Reading mutations in an antibody against ribosomal protein bS20

Target, small ribosomal subunit protein bS20 from a Bacteroidota bacterium: MAAPTKKKKKTARSKSALKRQRQIERRRARNLVWKAKLRQALRALRKETDPTKLPQLLRAAHSIIDRVARRNIIHRNKAARYKSRLAHWVAQRLANRSA

Starting antibody Fv: VH: QVQLQQSGPGLVKPSGTLSLTCAVSGASISGFSWWSWVRQSPGRGLEWIGGISYKGNTKYSPSLKSRVTMSVDQPKNQFSLHLTSVTAADTAVYYCARLPGKDDYWGQGTLVTVSS VL: DIQLTQSPSSLSVSVGDRVTITCRASQAIFGLLAWYQQKPGKAPKLLLYAADILGSGVPSRFSGSGSGTDFTLTISSLQPEDFATYYCQHFLYNGFFGGGTKVEIK

Computed backbone of the complex, before any changes:
Amino acid sequence: MAAPTKKKKKTARSKSALKRQRQIERRRARNLVWKAKLRQALRALRKETDPTKLPQLLRAAHSIIDRVARRNIIHRNKAARYKSRLAHWVAQRLANRSA
Amino acid sequence: QVQLQQSGPGLVKPSGTLSLTCAVSGASISGFSWWSWVRQSPGRGLEWIGGISYKGNTKYSPSLKSRVTMSVDQPKNQFSLHLTSVTAADTAVYYCARLPGKDDYWGQGTLVTVSS
Amino acid sequence: DIQLTQSPSSLSVSVGDRVTITCRASQAIFGLLAWYQQKPGKAPKLLLYAADILGSGVPSRFSGSGSGTDFTLTISSLQPEDFATYYCQHFLYNGFFGGGTKVEIK
Repeated sequence: MAAPTKKKKKTARSKSALKRQRQIERRRARNLVWKAKLRQALRALRKETDPTKLPQLLRAAHSIIDRVARRNIIHRNKAARYKSRLAHWVAQRLANRSA
Repeated sequence: QVQLQQSGPGLVKPSGTLSLTCAVSGASISGFSWWSWVRQSPGRGLEWIGGISYKGNTKYSPSLKSRVTMSVDQPKNQFSLHLTSVTAADTAVYYCARLPGKDDYWGQGTLVTVSS
Repeated sequence: DIQLTQSPSSLSVSVGDRVTITCRASQAIFGLLAWYQQKPGKAPKLLLYAADILGSGVPSRFSGSGSGTDFTLTISSLQPEDFATYYCQHFLYNGFFGGGTKVEIK
């Protein structure tokens, strides 16, 4: 006796599963774009050699972190820690300048 | 030892230009620093005027930016402040500084009086 | 365009008192704040940078706290040399100072 249970009707569940898969893929692609923007902003901040440009770069990085947190890509507590650590890193870099 | 030495006239006529220079010794002006100007009117609080990098990039206080320019002279290891169209309200002690950090360095201060 | 509001504008206190001075930023500055002490006729002197890190040679009775928008400077036991005016400054986006807090002998 063959078990036909694997072949379900082509129903709303099948269309619903395809819709969910497309939504998951769109969310993943958007999240990758945001993470790449964040990495790029952090890299720009790390590589900058003119201290007068740090304000704009830090503000840009903080804005990206806030948007990433609002979209639930990272937890708000992690976002707060990232922003604090970046600001502290900038303060330390300014404080430890060579003679 | 890092030292900031100010020079420039202490008396300026109304509508004239206030000009001050800060000479840096013991450190290169092309280091990773904001070279700043700050002023303080008699009996008043500190007011940030602006800052400049060794590359000549500036940030000015919005209330002063229409009248202020700063410049850097890398060969002389100096940076300068120019404030135009001065009035009695611009009478203050002017400081140059390298801010902020574990150690801050301030010039000695120059009292600039705007008077006939 | 970050504004700093210091309070109180003045304190009348005694040697040995615990003193707390506050600075509120108009938007989040994430610890990008310095504290200065100024005595009459002298340039300001750095006390703290990055909100809570002591400057060189600053006594341990000075401490700072805060992140985001609300910051405090604390003197745990006031000494005679601590009568001065204290300023907060945001130092990265623009260099605005708070209005100052004068600490006077009672």

The site is mostly helical. In the starting model, the heavy chain covers target residues T49 to P55 and R93 to R97, while the light chain lies along target L58, R59, H62, A87 and A91. Antibody residues are marked heavy or light and numbered sequentially along each chain. Every structure and outcome here is computed, and none is measured at the bench. Each design is compared with the parent sequence, the best one so far.

Design 1. Is predicted binding worse or better with heavy F to Y at position 32, S to Q at 33 and D to T at 103? Result: Worse. Heavy F32, in CDR-H1, nestles among target P51, L54, R93, L94 and R97, whereas Y32 only grazes the target. Heavy Q33 and T103 lose their predecessors' hydrogen bonds to target R97, though Q33 gains one to A95. The pose shifts, and no single mutation can be blamed.

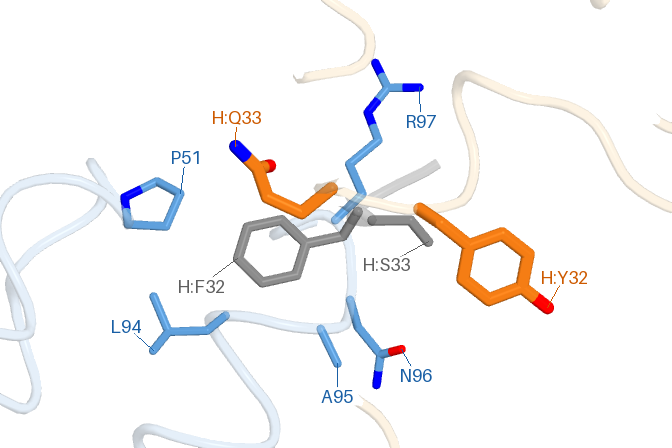
Heavy F32Y and S33Q near target P51, L94 and R97, with the old binder laid onto the new pose, old side chains gray, new ones orange and target residues blue. Only one of the repeated predictions is pictured each time, with dashes for its possible hydrogen bonds; only those that persist from model to model count as bonds in the text.

Design 2. You are considering ordering the variant with light F to Y at position 30. Should it bind better or worse than the parent sequence? Result: Worse; predicted binding drops. The CDR-L1 ring keeps target H62 and A87 but leaves K83. Heavy R98 and P100 also lose contact with target R97, a distant change that the added hydroxyl does not readily explain.

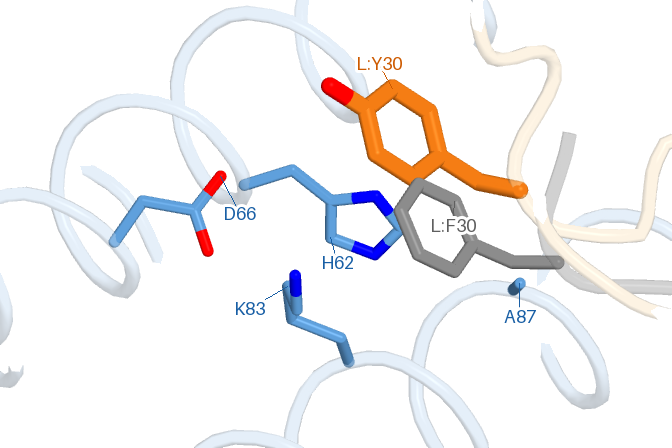
Light F30Y with target H62, D66, K83 and A87.

Design 3. Predict how target engagement responds to heavy W to L at position 34, heavy S to N at 53 and light Y to P at 93. Result: Probably much weaker engagement. In the parent, heavy W34 covers target P51, T52 and P55, heavy S53 hydrogen-bonds to D50, and light Y93 touches P55 and R59. The variant has no reliable placement, so its contacts cannot be read.

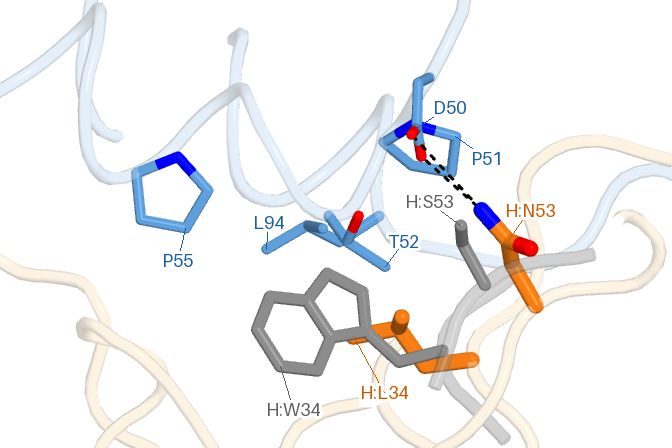
Heavy W34L and S53N with target D50, P51, T52 and P55.

Design 4. How do heavy G to D at position 26, S to Y at 53 and D to E at 103 alter the modelled interaction? Result: It is greatly diminished, with no dependable pose. Heavy G26 has no lasting contact to lose, but S53 and D103 bond to target D50 and R97, respectively. A tyrosine may crowd the space at D50, although this design cannot isolate that.

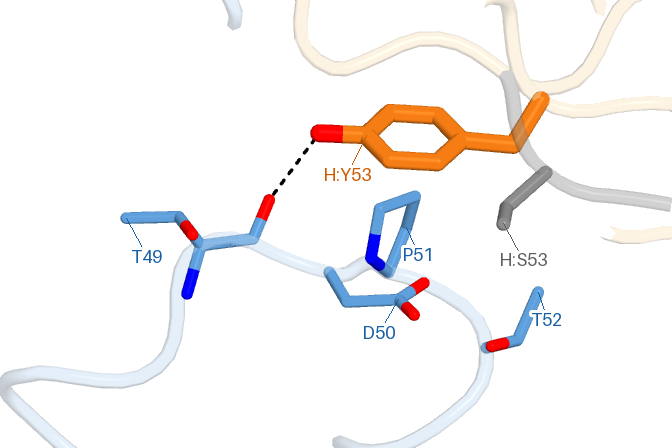
Heavy S53Y with target T49, D50, P51 and T52.

Design 5. Claim: the variant with heavy G to S at position 101 and the parent sequence bind about equally. True or false? Result: False; the variant is predicted to bind worse. This CDR-H3 glycine only brushes target A95 and R97, and serine makes no stable contact. Heavy P100 and D103 both lose backbone hydrogen bonds to R97, suggesting that glycine permits the loop shape they need.

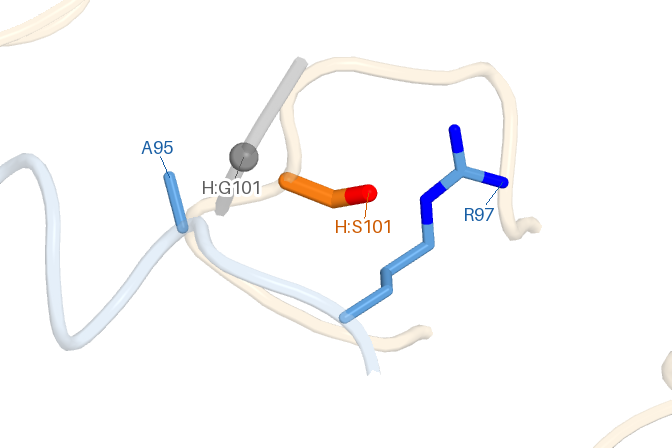
Heavy G101S with target A95 and R97.

Design 6. Is predicted binding worse or better with heavy K to N at position 59, light F to Y at 30 and light G to R at 31? Result: Much better, and this becomes the parent sequence. Light Y30 keeps target H62, K83 and A87 and adds S84. Heavy N59 just reaches target T52 and P55, while light R31 has no persistent contact. New hydrogen bonds link heavy N57 to target T52 and light Y49 to the A91 backbone. Since Y30 alone fares worse, the gain seems to depend on one or both accompanying mutations.

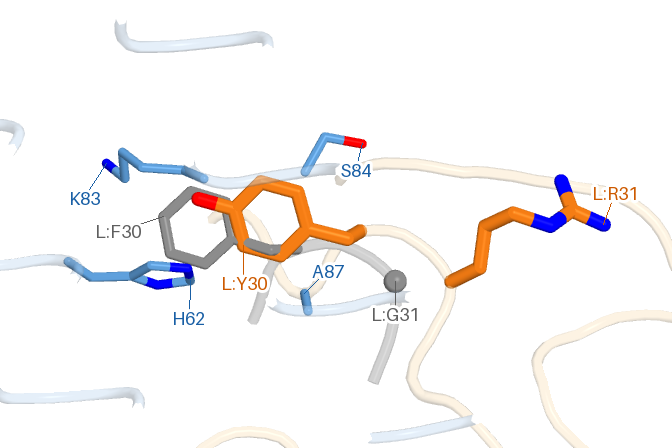
Light F30Y and G31R with target H62, K83, S84 and A87.

Design 7. Before ordering heavy S to T at position 53, heavy D to N at 103 and light L to I at 92, would you expect better or worse binding? Result: Much worse; the prediction finds no trustworthy pose. Threonine adds a methyl group beside target D50, asparagine removes the charge that pairs with R97, and isoleucine reshapes the contact with L58. Any of these could contribute.

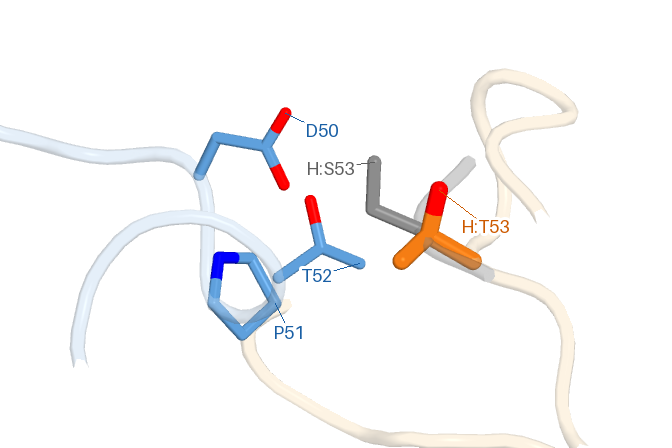
Heavy S53T with target D50, P51 and T52.

Design 8. Predict the consequence of heavy Q replacing S at position 53. Result: Probably far weaker engagement. This CDR-H2 mutation alone leaves the complex without a credible pose. Serine bonds to target D50 while fitting against T52. Glutamine can also donate hydrogen bonds, but is probably too long for this spot.

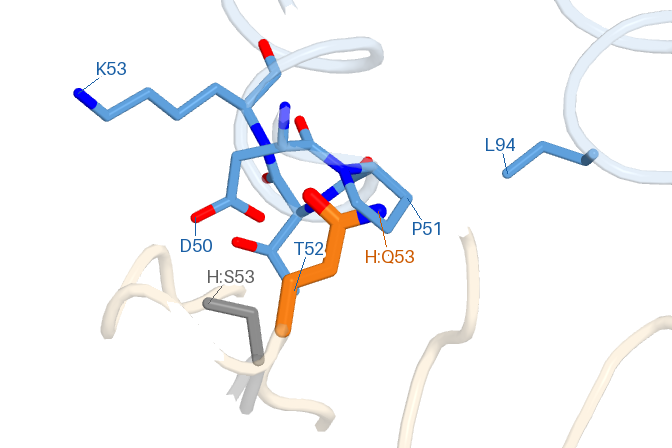
Heavy S53Q laid onto the earlier design's pose, with target D50, P51, T52 and K53.

Design 9. State how heavy G to N at position 51 alters the modelled interaction. Result: It is essentially unaltered, and the parent stays. Both CDR-H2 residues merely skim target T52. Heavy N59 gains a hydrogen bond to the T52 backbone while heavy F32 loses target R97 to A99, so gains and losses may cancel.

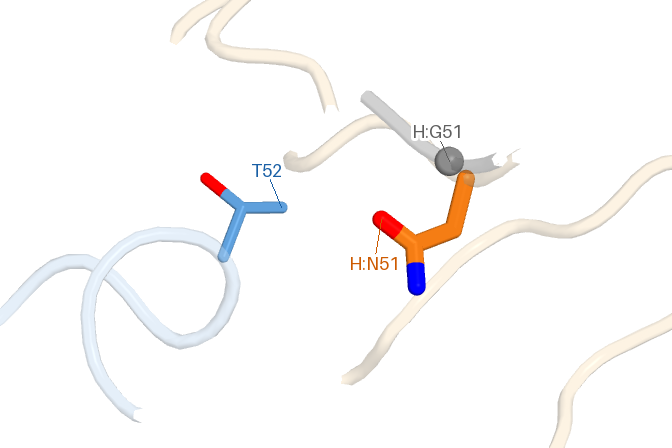
Heavy G51N with target T52.

Design 10. Claim: heavy F to Y at position 32, heavy W to I at 34 and light Y to M at 49 leave binding about equal. True or false? Result: True, as predicted here, so the parent stays. Heavy Y32 touches fewer residues but hydrogen-bonds to target R93. Heavy I34 keeps target P51 and T52 without tryptophan's hydrogen bond. Light M49, in the framework, loses the bonds to the target A91 and A95 backbone but rests against L94 and A95. New hydrogen bonds from heavy K102 and light Y93 may compensate.

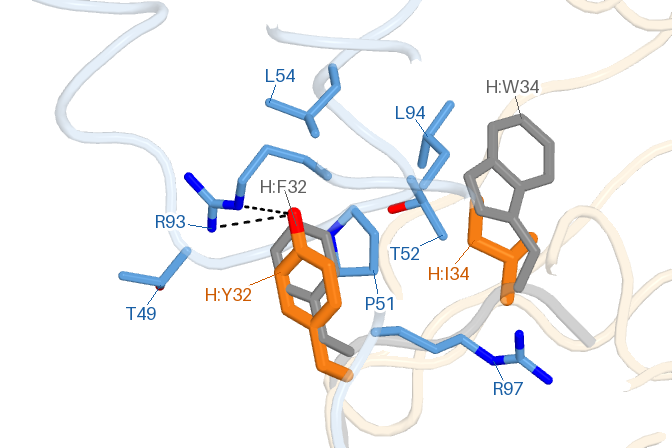
Heavy F32Y and W34I with target P51, T52, R93 and R97.

Design 11. Is predicted binding worse or better with heavy F to G at position 32? Result: Worse. The ring spans target T49, P51, L54, R93, L94 and R97, while glycine scarcely reaches P51 and T52. Heavy W34 also loses its hold on P51. The ring appears to bridge two stretches of the target, which glycine cannot do.

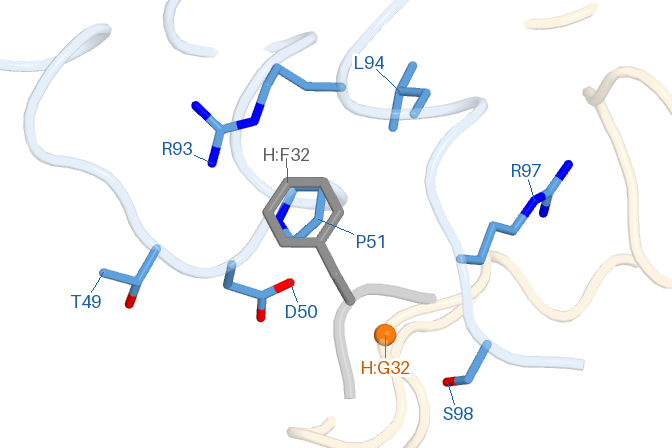
Heavy F32G with target T49, P51, R93, L94 and R97.

Design 12. You might order the variant with heavy W to S at position 34. Should it bind better or worse than the parent sequence? Result: Better; predicted binding improves, and this becomes the parent. Tryptophan's contacts with target P51, T52 and P55 give way to a serine hydrogen bond to T52. Heavy S53 gains a backbone bond to T52 as heavy N57 loses one. A small polar side chain may let these loops settle more comfortably around the threonine.

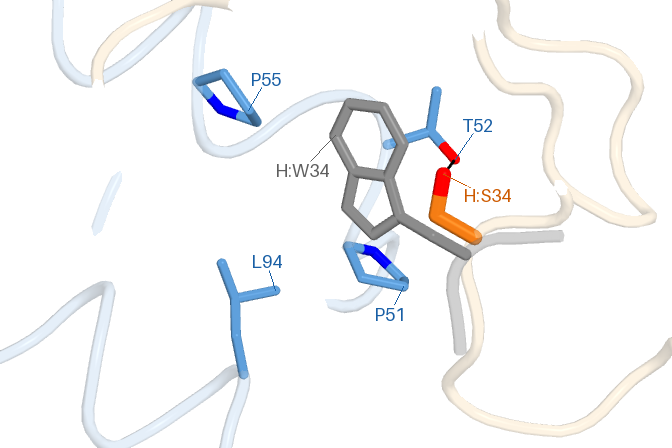
Heavy W34S with target P51, T52, P55 and L94.

Design 13. Predict the effect on engagement of heavy F to K at position 32, heavy N to E at 57 and light Y to T at 49. Result: Probably much weaker engagement. Heavy K32 gives up the ring's contacts with target P51, R93 and L94. Heavy E57 forms a salt bridge with target K53, but trades a hydrogen bond to D50 for likely charge repulsion. Light T49 loses the bonds to the target A91 and A95 backbone. The costs cannot be separated.

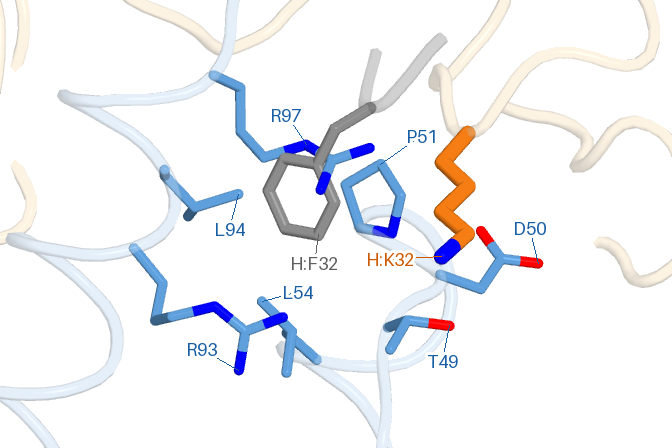
Heavy F32K with target T49, P51, R93, L94 and R97.

Design 14. How do heavy F to E at position 32, T to S at 58 and K to M at 102 alter the modelled interaction? Result: It is diminished. Heavy E32 retains only target T49, forming no salt bridge with R93 or R97. Heavy S58 stays peripheral, and M102 touches target A95 as lysine does. Losing the ring is a plausible cause, though it is not isolated here.

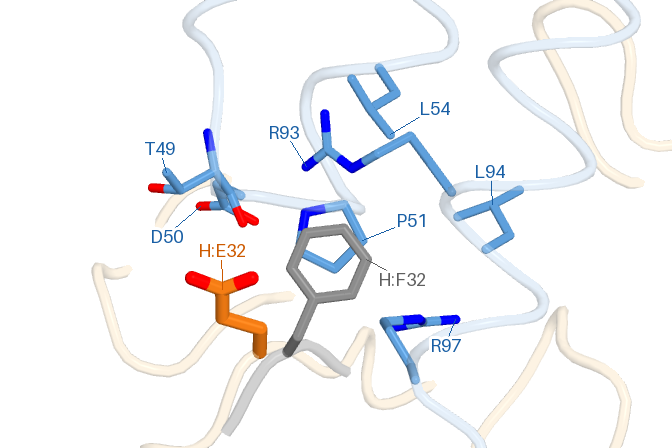
Heavy F32E with target T49, P51, R93, L94 and R97.

Design 15. Claim: the variant with heavy S to D at position 53 and the parent sequence bind about equally. True or false? Result: False; predicted binding is far worse, with no convincing pose. Aspartate would put a negative charge where serine's hydroxyl bonds to target D50. Neutral replacements also fare badly, so size and fit probably matter as well as charge.

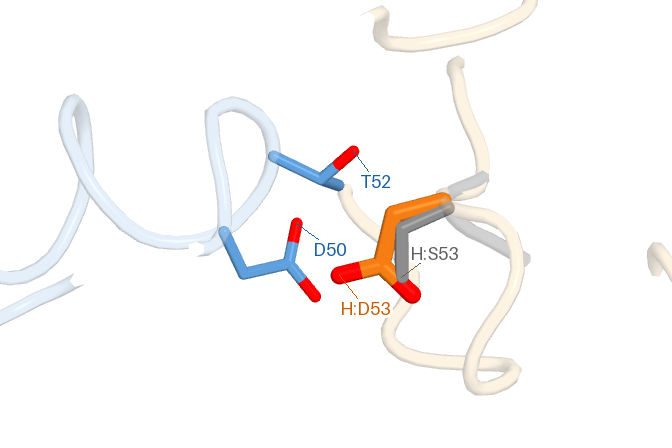
Heavy S53D laid onto the earlier design's pose, with target D50 and T52.

The best overall is design 12, which carries heavy W34S and K59N with light F30Y and G31R. Its modelled interface is confident, and its predicted binding is far better than that of the starting antibody.

Final sequence: VH: QVQLQQSGPGLVKPSGTLSLTCAVSGASISGFSSWSWVRQSPGRGLEWIGGISYKGNTNYSPSLKSRVTMSVDQPKNQFSLHLTSVTAADTAVYYCARLPGKDDYWGQGTLVTVSS VL: DIQLTQSPSSLSVSVGDRVTITCRASQAIYRLLAWYQQKPGKAPKLLLYAADILGSGVPSRFSGSGSGTDFTLTISSLQPEDFATYYCQHFLYNGFFGGGTKVEIK

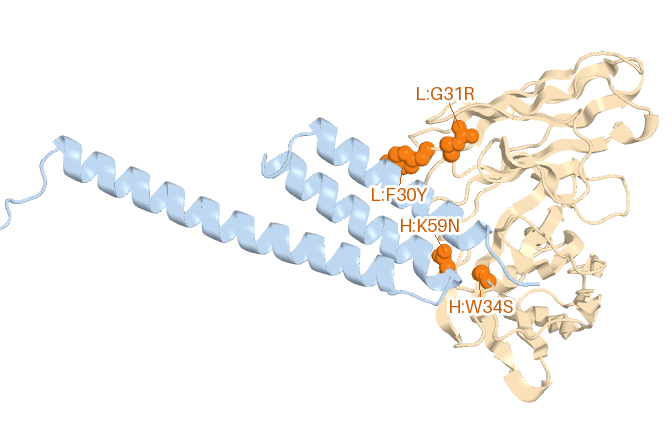
The final complex, with the target pale blue, the binder pale orange and side chains that differ from the start as orange spheres.

The predictions favor small polar side chains around target D50 and T52: serine at heavy 53 and 34, with heavy N57 also bonding to D50. They favor an aromatic ring at heavy 32, bridging target P51 and the R93 to R97 stretch, and glycine at heavy 101. On the light chain, Y30 and R31 meet the helical surface around target H88 in the final model, although their support comes only as a set with heavy N59. Light L32, Y49, F91, L92 and Y93 supply hydrophobic and aromatic cover from target L58 and H62 across to A91 and L94. The changes to avoid are anything larger than serine at heavy 53, removal of the ring at heavy 32 and, probably, negative charge facing target D50.